How can a small protein grip a surface where oily side chains, charged groups and exposed loop backbone lie side by side? That is the problem this site on Enterococcus shikimate kinase poses for a 92-residue helical minibinder. All structures and binding effects here are model predictions, and experiments might show something different.

Target sequence: MFAFKKKEQGRCIMTQIVLIGFMGAGKTAIGKSLAQKLQIPFLDTDQLIEKKVNLSIPKIFEEKGESFFRQQEKEVLNTIKDQSAVISTGGGIILSQESQALLATFANVVFLEVDIDTLVERIKSDANNIRPLFLTHTPEAFKQIYTDRLPLYQKASTLIVTNRGKSIEELTNEIILKVGV

Starting binder: RRRRRRRRRLSRRQRRQLLEALRLFRALFRLSKAAASFFADPVFQFFLFADEVAKSGSERDEEKFERLARELIRMLRSAIARERRRRRRRRR

The predicted pose of the binder on its target:
């Protein structure tokens, strides 16, 4: 069946899944798993920007500023919008109205939703008190930023998948099923 | 029997760098939520990477940690200085 319809559906088949979400939501791990299962490339917009500008992201912000970085996010999204790929994005991609508008033109924008407690649990080492160190010094600031971004992720997405109590494989299969690929 | 604590240990310098980055991030947030929001992802990612360094103990990862720590701290300090100058000019 697939072989006979390959040419017609192959011309229509552009499998494209954009992952958005807060840093630590699992975009890279789930994105690589998706790309492997779907046998399409995995792309990371932050890495593409660094290659394009030939600077690390922190250095881009220092030398060229946030507006320049947000413009690069938009340009990279536009460059890859017609490409079959699983695309992982930076956590702040929804902060620019121009990038929001561009995301709206993608067929599948998956918000990997994770609550803030689960995000902090991804800091797994307790022996060096890394997790308590983070929680003691930043909880209000980090929480406020998370809260401010949440409605922007929700508005930009075509599908919300909650990353709680699920394996990478389970999340991958859920996304494939719900997207319809 | 491997003791998990021996493999999870960051150096005293690495721990001070983590603490400094957090203190600077919090200070920036108090000065400007927008400026701090820009650094939220890099700061969180730095902590995730610190967890990997503590687990692996790899010399390559420790060198990367040192470079990222110095760069992030420098950037946060620069952002704070800019925001403090902005606030002084507004009060004119």
């Amino acid at each position: 069946m697939f072989a006979f319809k390959k040419k017609e559906q192959g011309r229509c088949i552009m499998t494209q899944i954009v992952l958005i979400g807060f840093m630590g939501a699992g975009k890279t791990a789930i994105g690589k798993s998706l790309a492997q299962k779907l046998q399409i490339p995995f792309l990371d917009t932050d890495q593409l920007i660094e290659k394009k500008v030939n600077l690390s992201i922190p250095k881009i912000f220092e030398e060229k500023g946030e507006s320049f970085f947000r413009q690069q996010e938009k340009e990279v999204l536009n460059t890859i919008k017609d490409q079959s790929a699983v695309i992982s994005t930076g956590g702040g991609i929804i902060l620019s109205q121009e990038s929001q508008a561009l995301l709206a033109t993608f067929a599948n924008v998956v918000f990997l939703e994770v609550d803030i407690d689960t995000l902090v649990e991804r800091i797994k080492s307790d022996a060096n008190n890394i997790r308590p160190l983070f929680l003691t010094h930043t909880p209000e600031a980090f929480k406020q930023i998370y809260t401010d971004r949440l409605p922007l992720y929700q508005k930009a997405s075509t599908l919300i998948v909650t990353n709680r109590g699920k394996s990478i494989e389970e999340l991958t299969n859920e996304i494939i099923l719900k997207v319809g690929v | 029997r491997r003791r998990r604590r021996r493999r999870r240990r960051l150096s005293r310098r690495q721990r001070r760098q983590l603490l400094e980055a957090l203190r600077l991030f919090r200070a920036l947030f108090r000065l400007s939520k927008a400026a701090a929001s820009f650094f939220a992802d890099p700061v969180f990612q730095f902590f995730l990477f610190a967890d990997e360094v503590a687990k692996s103990g790899s010399e390559r990862d420790e060198e990367k940690f040192e470079r990222l720590a110095r760069e992030l701290i420098r950037m946060l300090r620069s952002a704070i200085a800019r925001e403090r100058r902005r606030r002084r000019r507004r009060r004119r």

Each candidate edits the reference, meaning the best binder so far, and is compared with it.

What does Ala36Met + Asp41Tyr do in helix 2?

The candidate ranks far worse and is dropped. In the reference, binder Ala36 only grazes target Ile145, while Asp41 forms a salt bridge with target Arg149 and hydrogen-bonds to the Gly91 backbone. The candidate cannot be placed reliably. Replacing that compact carboxylate with a ring is a plausible cause, though the edits are not separated.

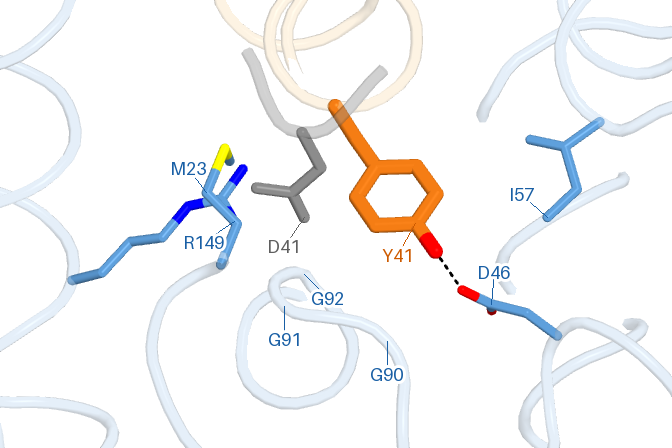
Asp41Tyr near target Met23, Gly91 and Arg149, with the old side chain gray, the new one orange and target residues blue. These views use one predicted model apiece and draw its polar contacts as dashes; the text counts only contacts that most of the models share.

How does Ser37Asn fare in the same helix?

It is expected to enhance affinity and becomes the reference. Serine rests against target Ile145 and bonds to Arg149 through its own backbone. Asparagine keeps both contacts, reaches target Leu95 and adds a side-chain hydrogen bond to Arg149, probably because its amide extends farther than a hydroxyl.

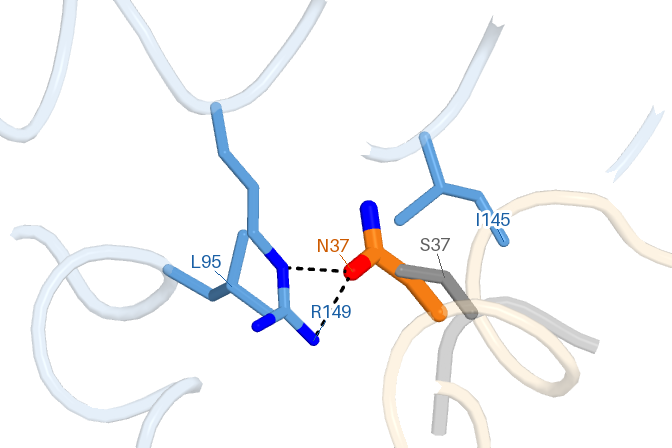
Ser37Asn beside target Leu95, Ile145 and Arg149.

What follows from Ala34Gly + Phe44Arg?

The candidate is far inferior by the score, with no dependable pose. Binder Phe44, in helix 2, normally nestles among target Leu119, Val120, Ile123, Phe134 and Phe142, where burying a charge should be costly. Binder Ala34 only brushes target Glu66, but glycine could also loosen the helix.

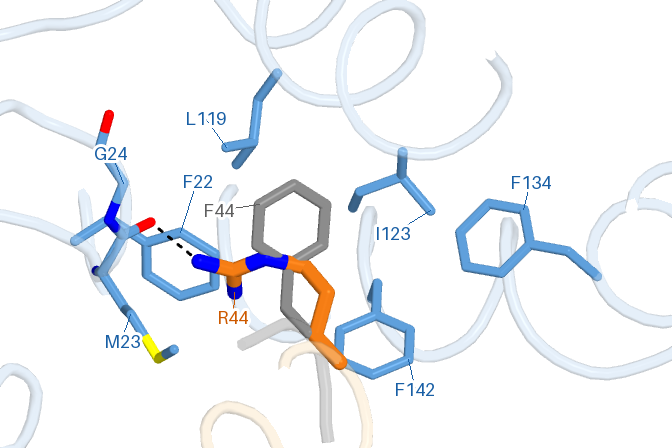
Phe44Arg among target Leu119, Ile123, Phe134 and Phe142.

Does Gln45Gly + Phe47Ile alter the ranking?

It ranks about the same, so the reference stays. Glycine gives up most of the contact with target Met23. Isoleucine keeps target Phe134 and trades Ile130 and Leu133 for Ile123 and Phe142, so one set of nonpolar contacts may substitute for another.

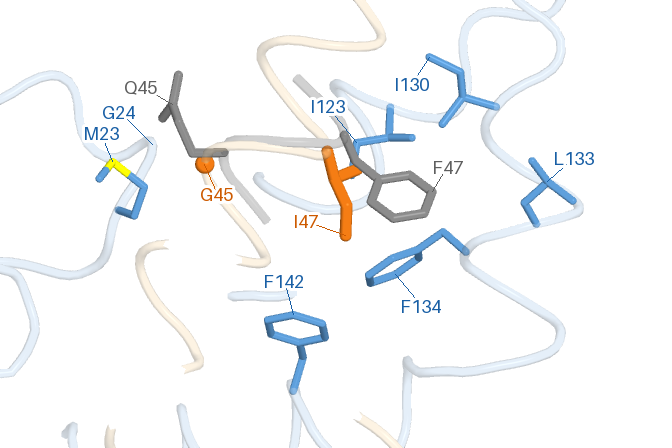
Gln45Gly + Phe47Ile with target Met23, Ile123, Phe134 and Phe142.

What about Arg9His + Leu22Gln, in the opening loop and helix 1?

The modelled interface improves, and both edits carry forward. Histidine loses arginine's hydrogen bond to the target Ala127 backbone. Glutamine keeps target Leu133 but releases Phe134, His137 and Thr138. The binder shifts, and its Asp41 and Phe38 gain hydrogen bonds to target Gly91 and Arg70, respectively. This reseating may explain the gain, but neither edit can take sole credit.

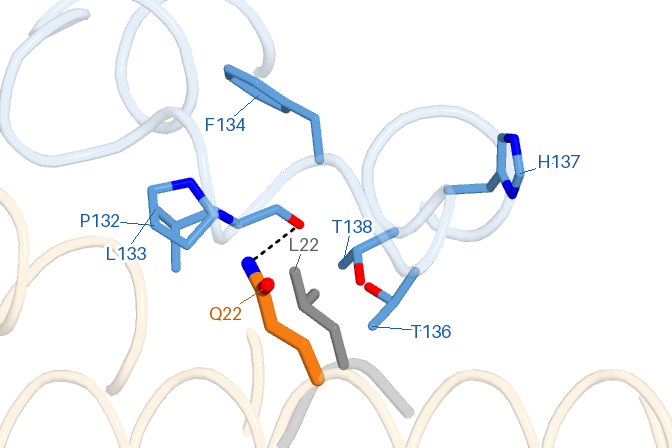
Leu22Gln near target Leu133, Phe134, His137 and Thr138.

Where does Leu19Phe leave the design?

It is about level by the score and is not kept. The larger side chain in helix 1 leans on target Leu133, which leucine only skims. Losses elsewhere, including binder Leu48 against target Ile123, may cancel that gain.

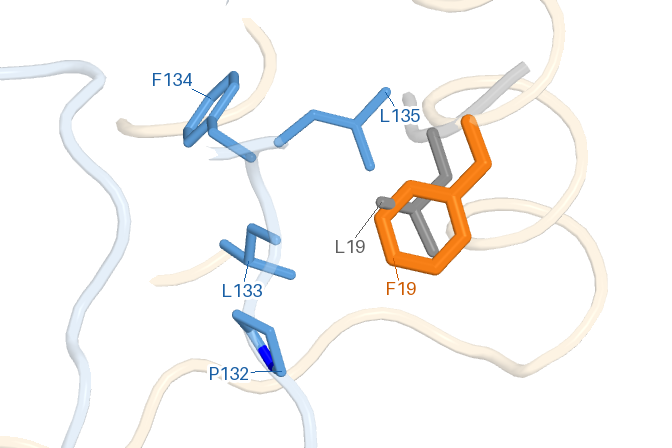
Leu19Phe beside target Pro132, Leu133, Phe134 and Leu135.

How does the site respond to Asn37Glu?

The edit is expected to reduce affinity sharply. Glutamate forms a salt bridge with target Arg149, but asparagine's hydrogen bonds to that residue and its packing against target Ile145 disappear. Neighboring binder Phe38 also loses its backbone bond to target Arg70. Fit seems to matter more here than opposite charge.

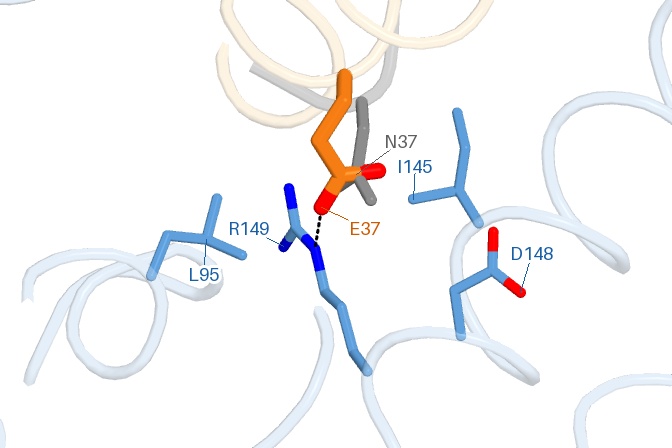
Asn37Glu with target Leu95, Ile145, Asp148 and Arg149.

What happens with Phe29Ala + Asn37Ser + Phe38Gly?

The candidate ranks far worse, and its placement is uncertain. It removes binder Phe29's ring from target Ala141, Gln144 and Ile145, the Asn37 amide from target Arg149, and Phe38's ring from target Phe61, Glu66 and Arg70. The combined loss may be too much, though the blame cannot be divided.

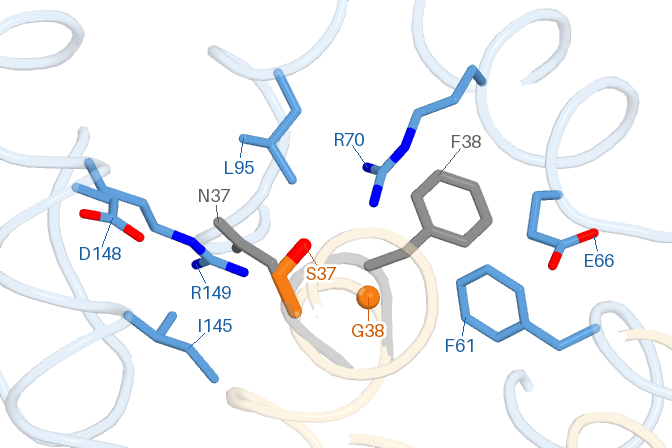
Asn37Ser + Phe38Gly, laid onto the reference pose, near target Phe61, Arg70 and Arg149.

What does Glu71Lys + Arg82Ile do in helix 3?

The modelled interface deteriorates. Binder Glu71 hydrogen-bonds to target Ser56 and lies against Pro58 and Lys59, whereas lysine hardly reaches Pro58. Isoleucine forfeits a salt bridge to target Glu66. Either loss could contribute, as could placing a positive charge near target Lys59.

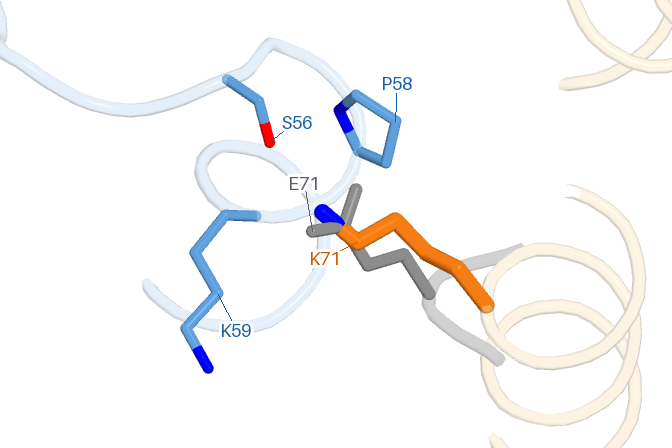
Glu71Lys beside target Ser56, Pro58 and Lys59.

And Arg7Lys + Arg15Ile + Glu71Arg?

This candidate is far inferior by the score. Binder position 7 has little contact either way, and Ile15 gains packing against target Leu133. Binder Arg71 keeps target Pro58 but loses Ser56 and Lys59. That again suggests a preference for glutamate, although neither candidate isolates position 71.

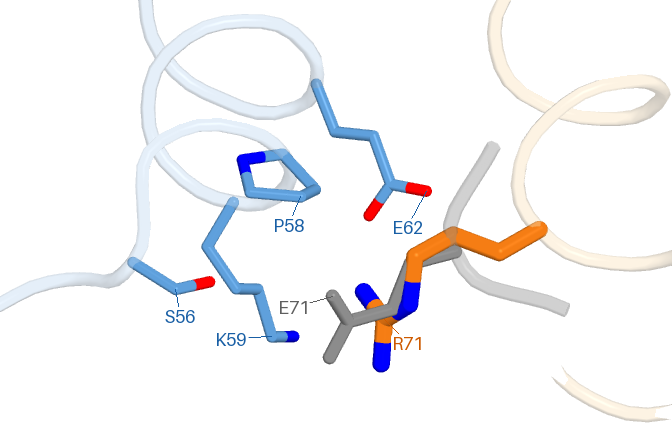
Glu71Arg near target Ser56, Pro58, Lys59 and Glu62.

How does Asn37Ser perform alone?

It ranks worse, so asparagine stays. Serine retains target Ile145 and the backbone bond to Arg149, but lacks the Leu95 contact and the side-chain hydrogen bond. Reversing the earlier edit reverses its effect, which supports a role for the amide.

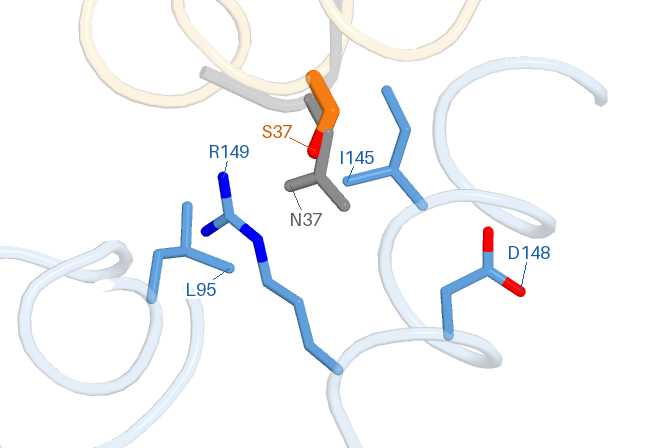
Asn37Ser beside target Leu95, Ile145 and Arg149.

What is the effect of Leu10Pro in the opening loop?

The modelled interface deteriorates badly. Neither residue holds a stable target contact, so local packing does not explain it. Proline may redirect the chain, since distant hydrogen bonds to target Arg70 and Gly91 vanish.

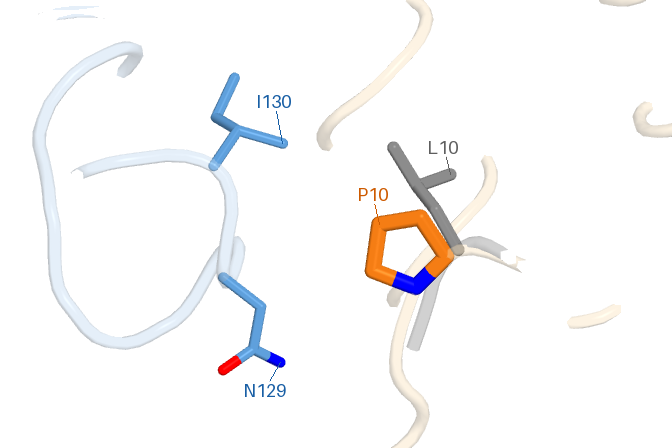
Leu10Pro with target Asn129 and Ile130.

How does Leu18Ile + Gln22Leu compare?

It is expected to reduce affinity. Isoleucine just brushes target Ile130 and Leu133, while leucine recovers Phe134, His137 and Thr138. Binder Asp41, however, loses its bond to target Gly91, and binder Phe47 leaves target Thr138 and Phe142. Extra packing by helix 1 may come at helix 2's expense.

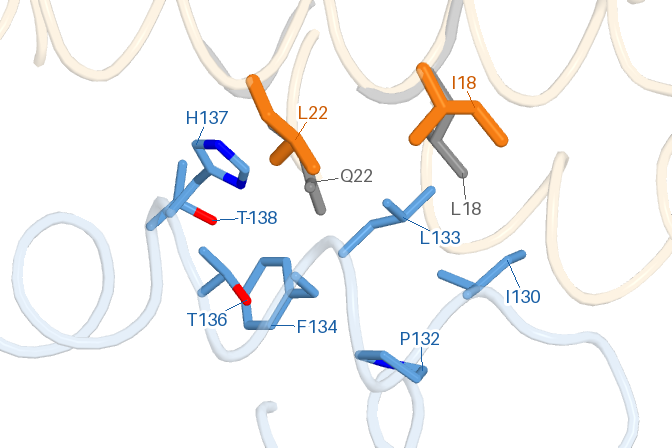
Leu18Ile + Gln22Leu near target Ile130, Leu133, His137 and Thr138.

What comes of Arg26Leu in helix 1?

The candidate is superior by the score and becomes the reference. Leucine gives up a hydrogen bond to target His137 but still lies against it, and adds Leu135. Binder Leu19 and Gln22 also engage target Leu135, through packing and a bond to its backbone, respectively. A nonpolar side chain apparently helps this loop settle against the helix.

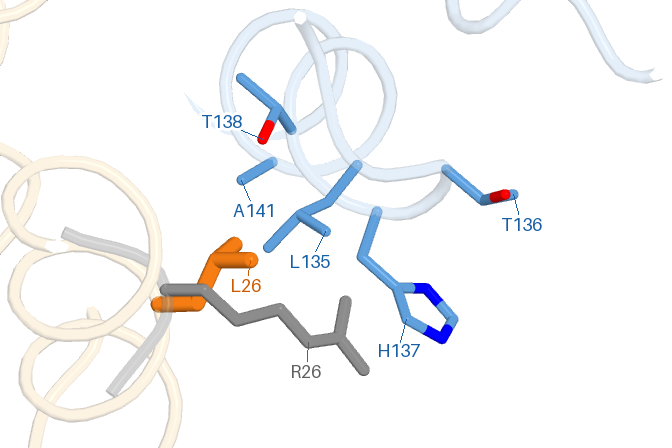
Arg26Leu beside target Leu135 and His137.

What does Phe38Pro do in helix 2?

It ranks far worse. Proline still touches target Glu66, but the backbone bond to target Arg70 is gone, as are several contacts with Leu133 and Leu135 in the target's loop. Its constrained backbone may distort how the binder sits.

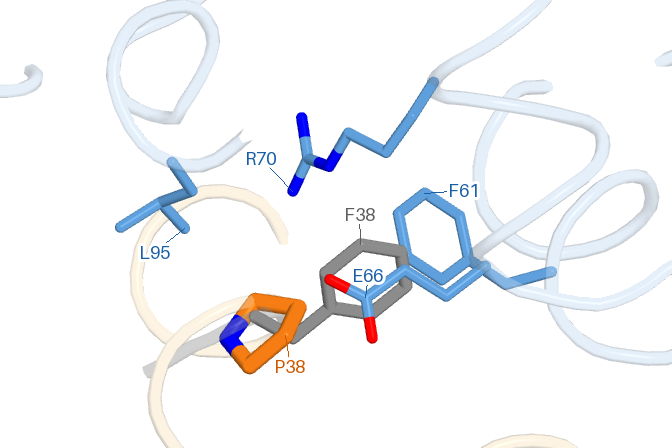
Phe38Pro near target Phe61, Glu66 and Arg70.

How does Lys33Pro + Phe38Gly + Phe39Tyr turn out?

It is expected to enhance affinity, and all three edits carry forward. Proline gives up only glancing contacts with target Gln144 and Asp148. Glycine preserves the backbone bond to target Arg70, while tyrosine keeps Phe61 and takes over the Glu66 contact. Binder Pro42 also reaches target Ile57. The ring at position 38 is dispensable in this setting, but the gain belongs to the set.

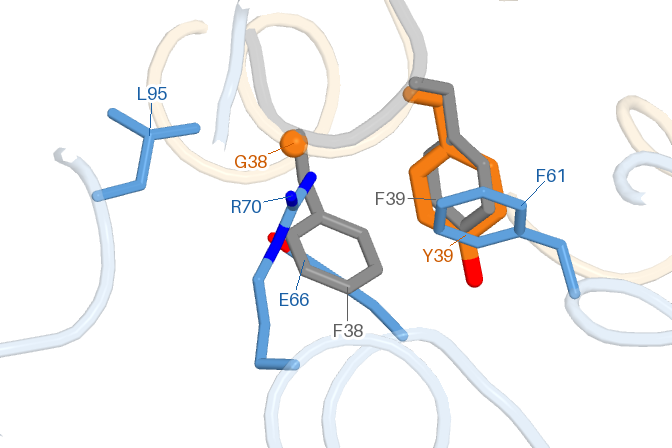
Phe38Gly + Phe39Tyr with target Phe61, Glu66 and Arg70.

What difference does Phe44Leu make?

Predicted affinity is essentially unchanged, and phenylalanine stays. Leucine holds target Phe22, Met23 and Phe142 but loses Leu119 and Ile123. Binder Leu48 picks up target Leu119, perhaps compensating for the smaller side chain.

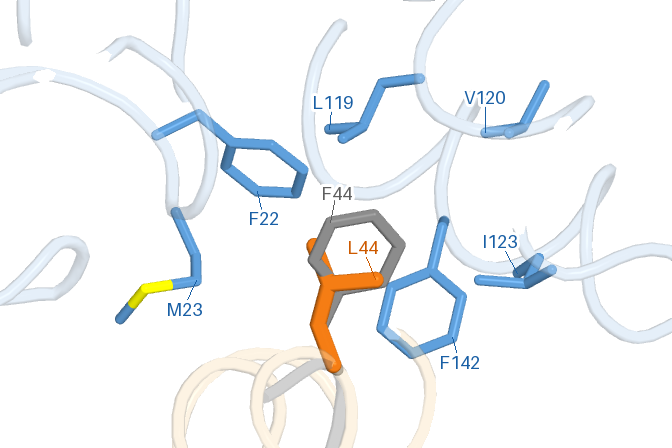
Phe44Leu among target Phe22, Met23, Leu119, Ile123 and Phe142.

And what of Leu19Ile + Phe44Leu?

It ranks about level with the reference and is not adopted. Isoleucine meets target Leu135 just as leucine does, and binder Leu44 makes the same contacts as in the previous candidate. Both positions seem to tolerate modest changes in nonpolar shape.

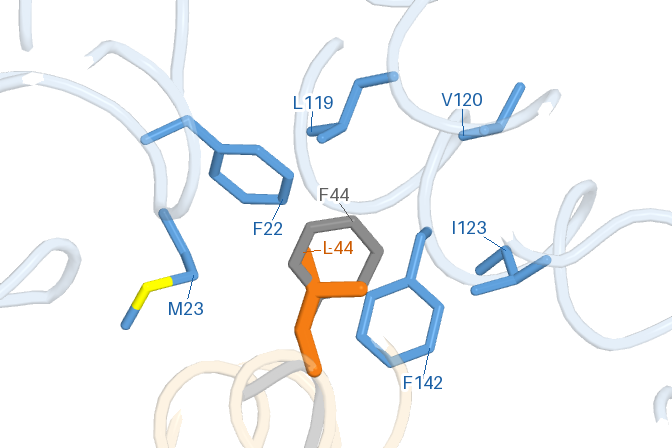
Phe44Leu with target Phe22, Met23, Leu119 and Phe142.

The best design overall carries Arg9His + Leu22Gln + Arg26Leu + Lys33Pro + Ser37Asn + Phe38Gly + Phe39Tyr. It ranks far better than the start, and its interface is predicted with confidence.

Final binder: RRRRRRRRHLSRRQRRQLLEAQRLFLALFRLSPAAANGYADPVFQFFLFADEVAKSGSERDEEKFERLARELIRMLRSAIARERRRRRRRRR

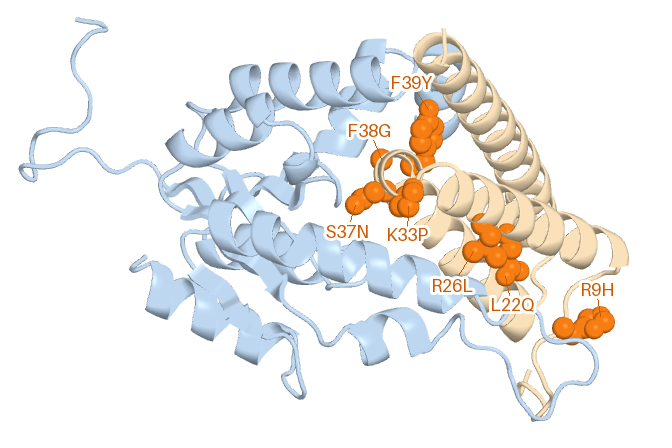
The whole final complex, with the target pale blue, the binder pale orange and side chains that differ from the start as orange spheres.

What does this target want from a binder?

The predictions favor a precise polar anchor in helix 2. Binder Asn37 and Asp41 both engage target Arg149, Asp41 also bonds to the target backbone at Gly91 and Gly92, and the backbone of binder position 38 meets target Arg70. Asparagine at 37 has the most direct support, outranking both serine and glutamate.

Around that anchor, they favor nonpolar packing: phenylalanine or leucine at binder position 44 against target Phe22, Met23 and Phe142, and leucine at 26 near target His137. The best design also sets binder Phe25 and Phe29 against target Ile145, and Tyr39 against target Phe61. Binder Gln22, bonded to the target's loop backbone, and Glu71, beside target Ser56 and Lys59, appear preferable too, though only on the evidence of combined edits.

The predictions disfavor proline at binder positions 10 and 38 and, less certainly, a bulky ring at 41 or a positive charge at 44 or 71. A new salt bridge or extra packing appears to help little if it disturbs the hydrogen bonds that seat helix 2.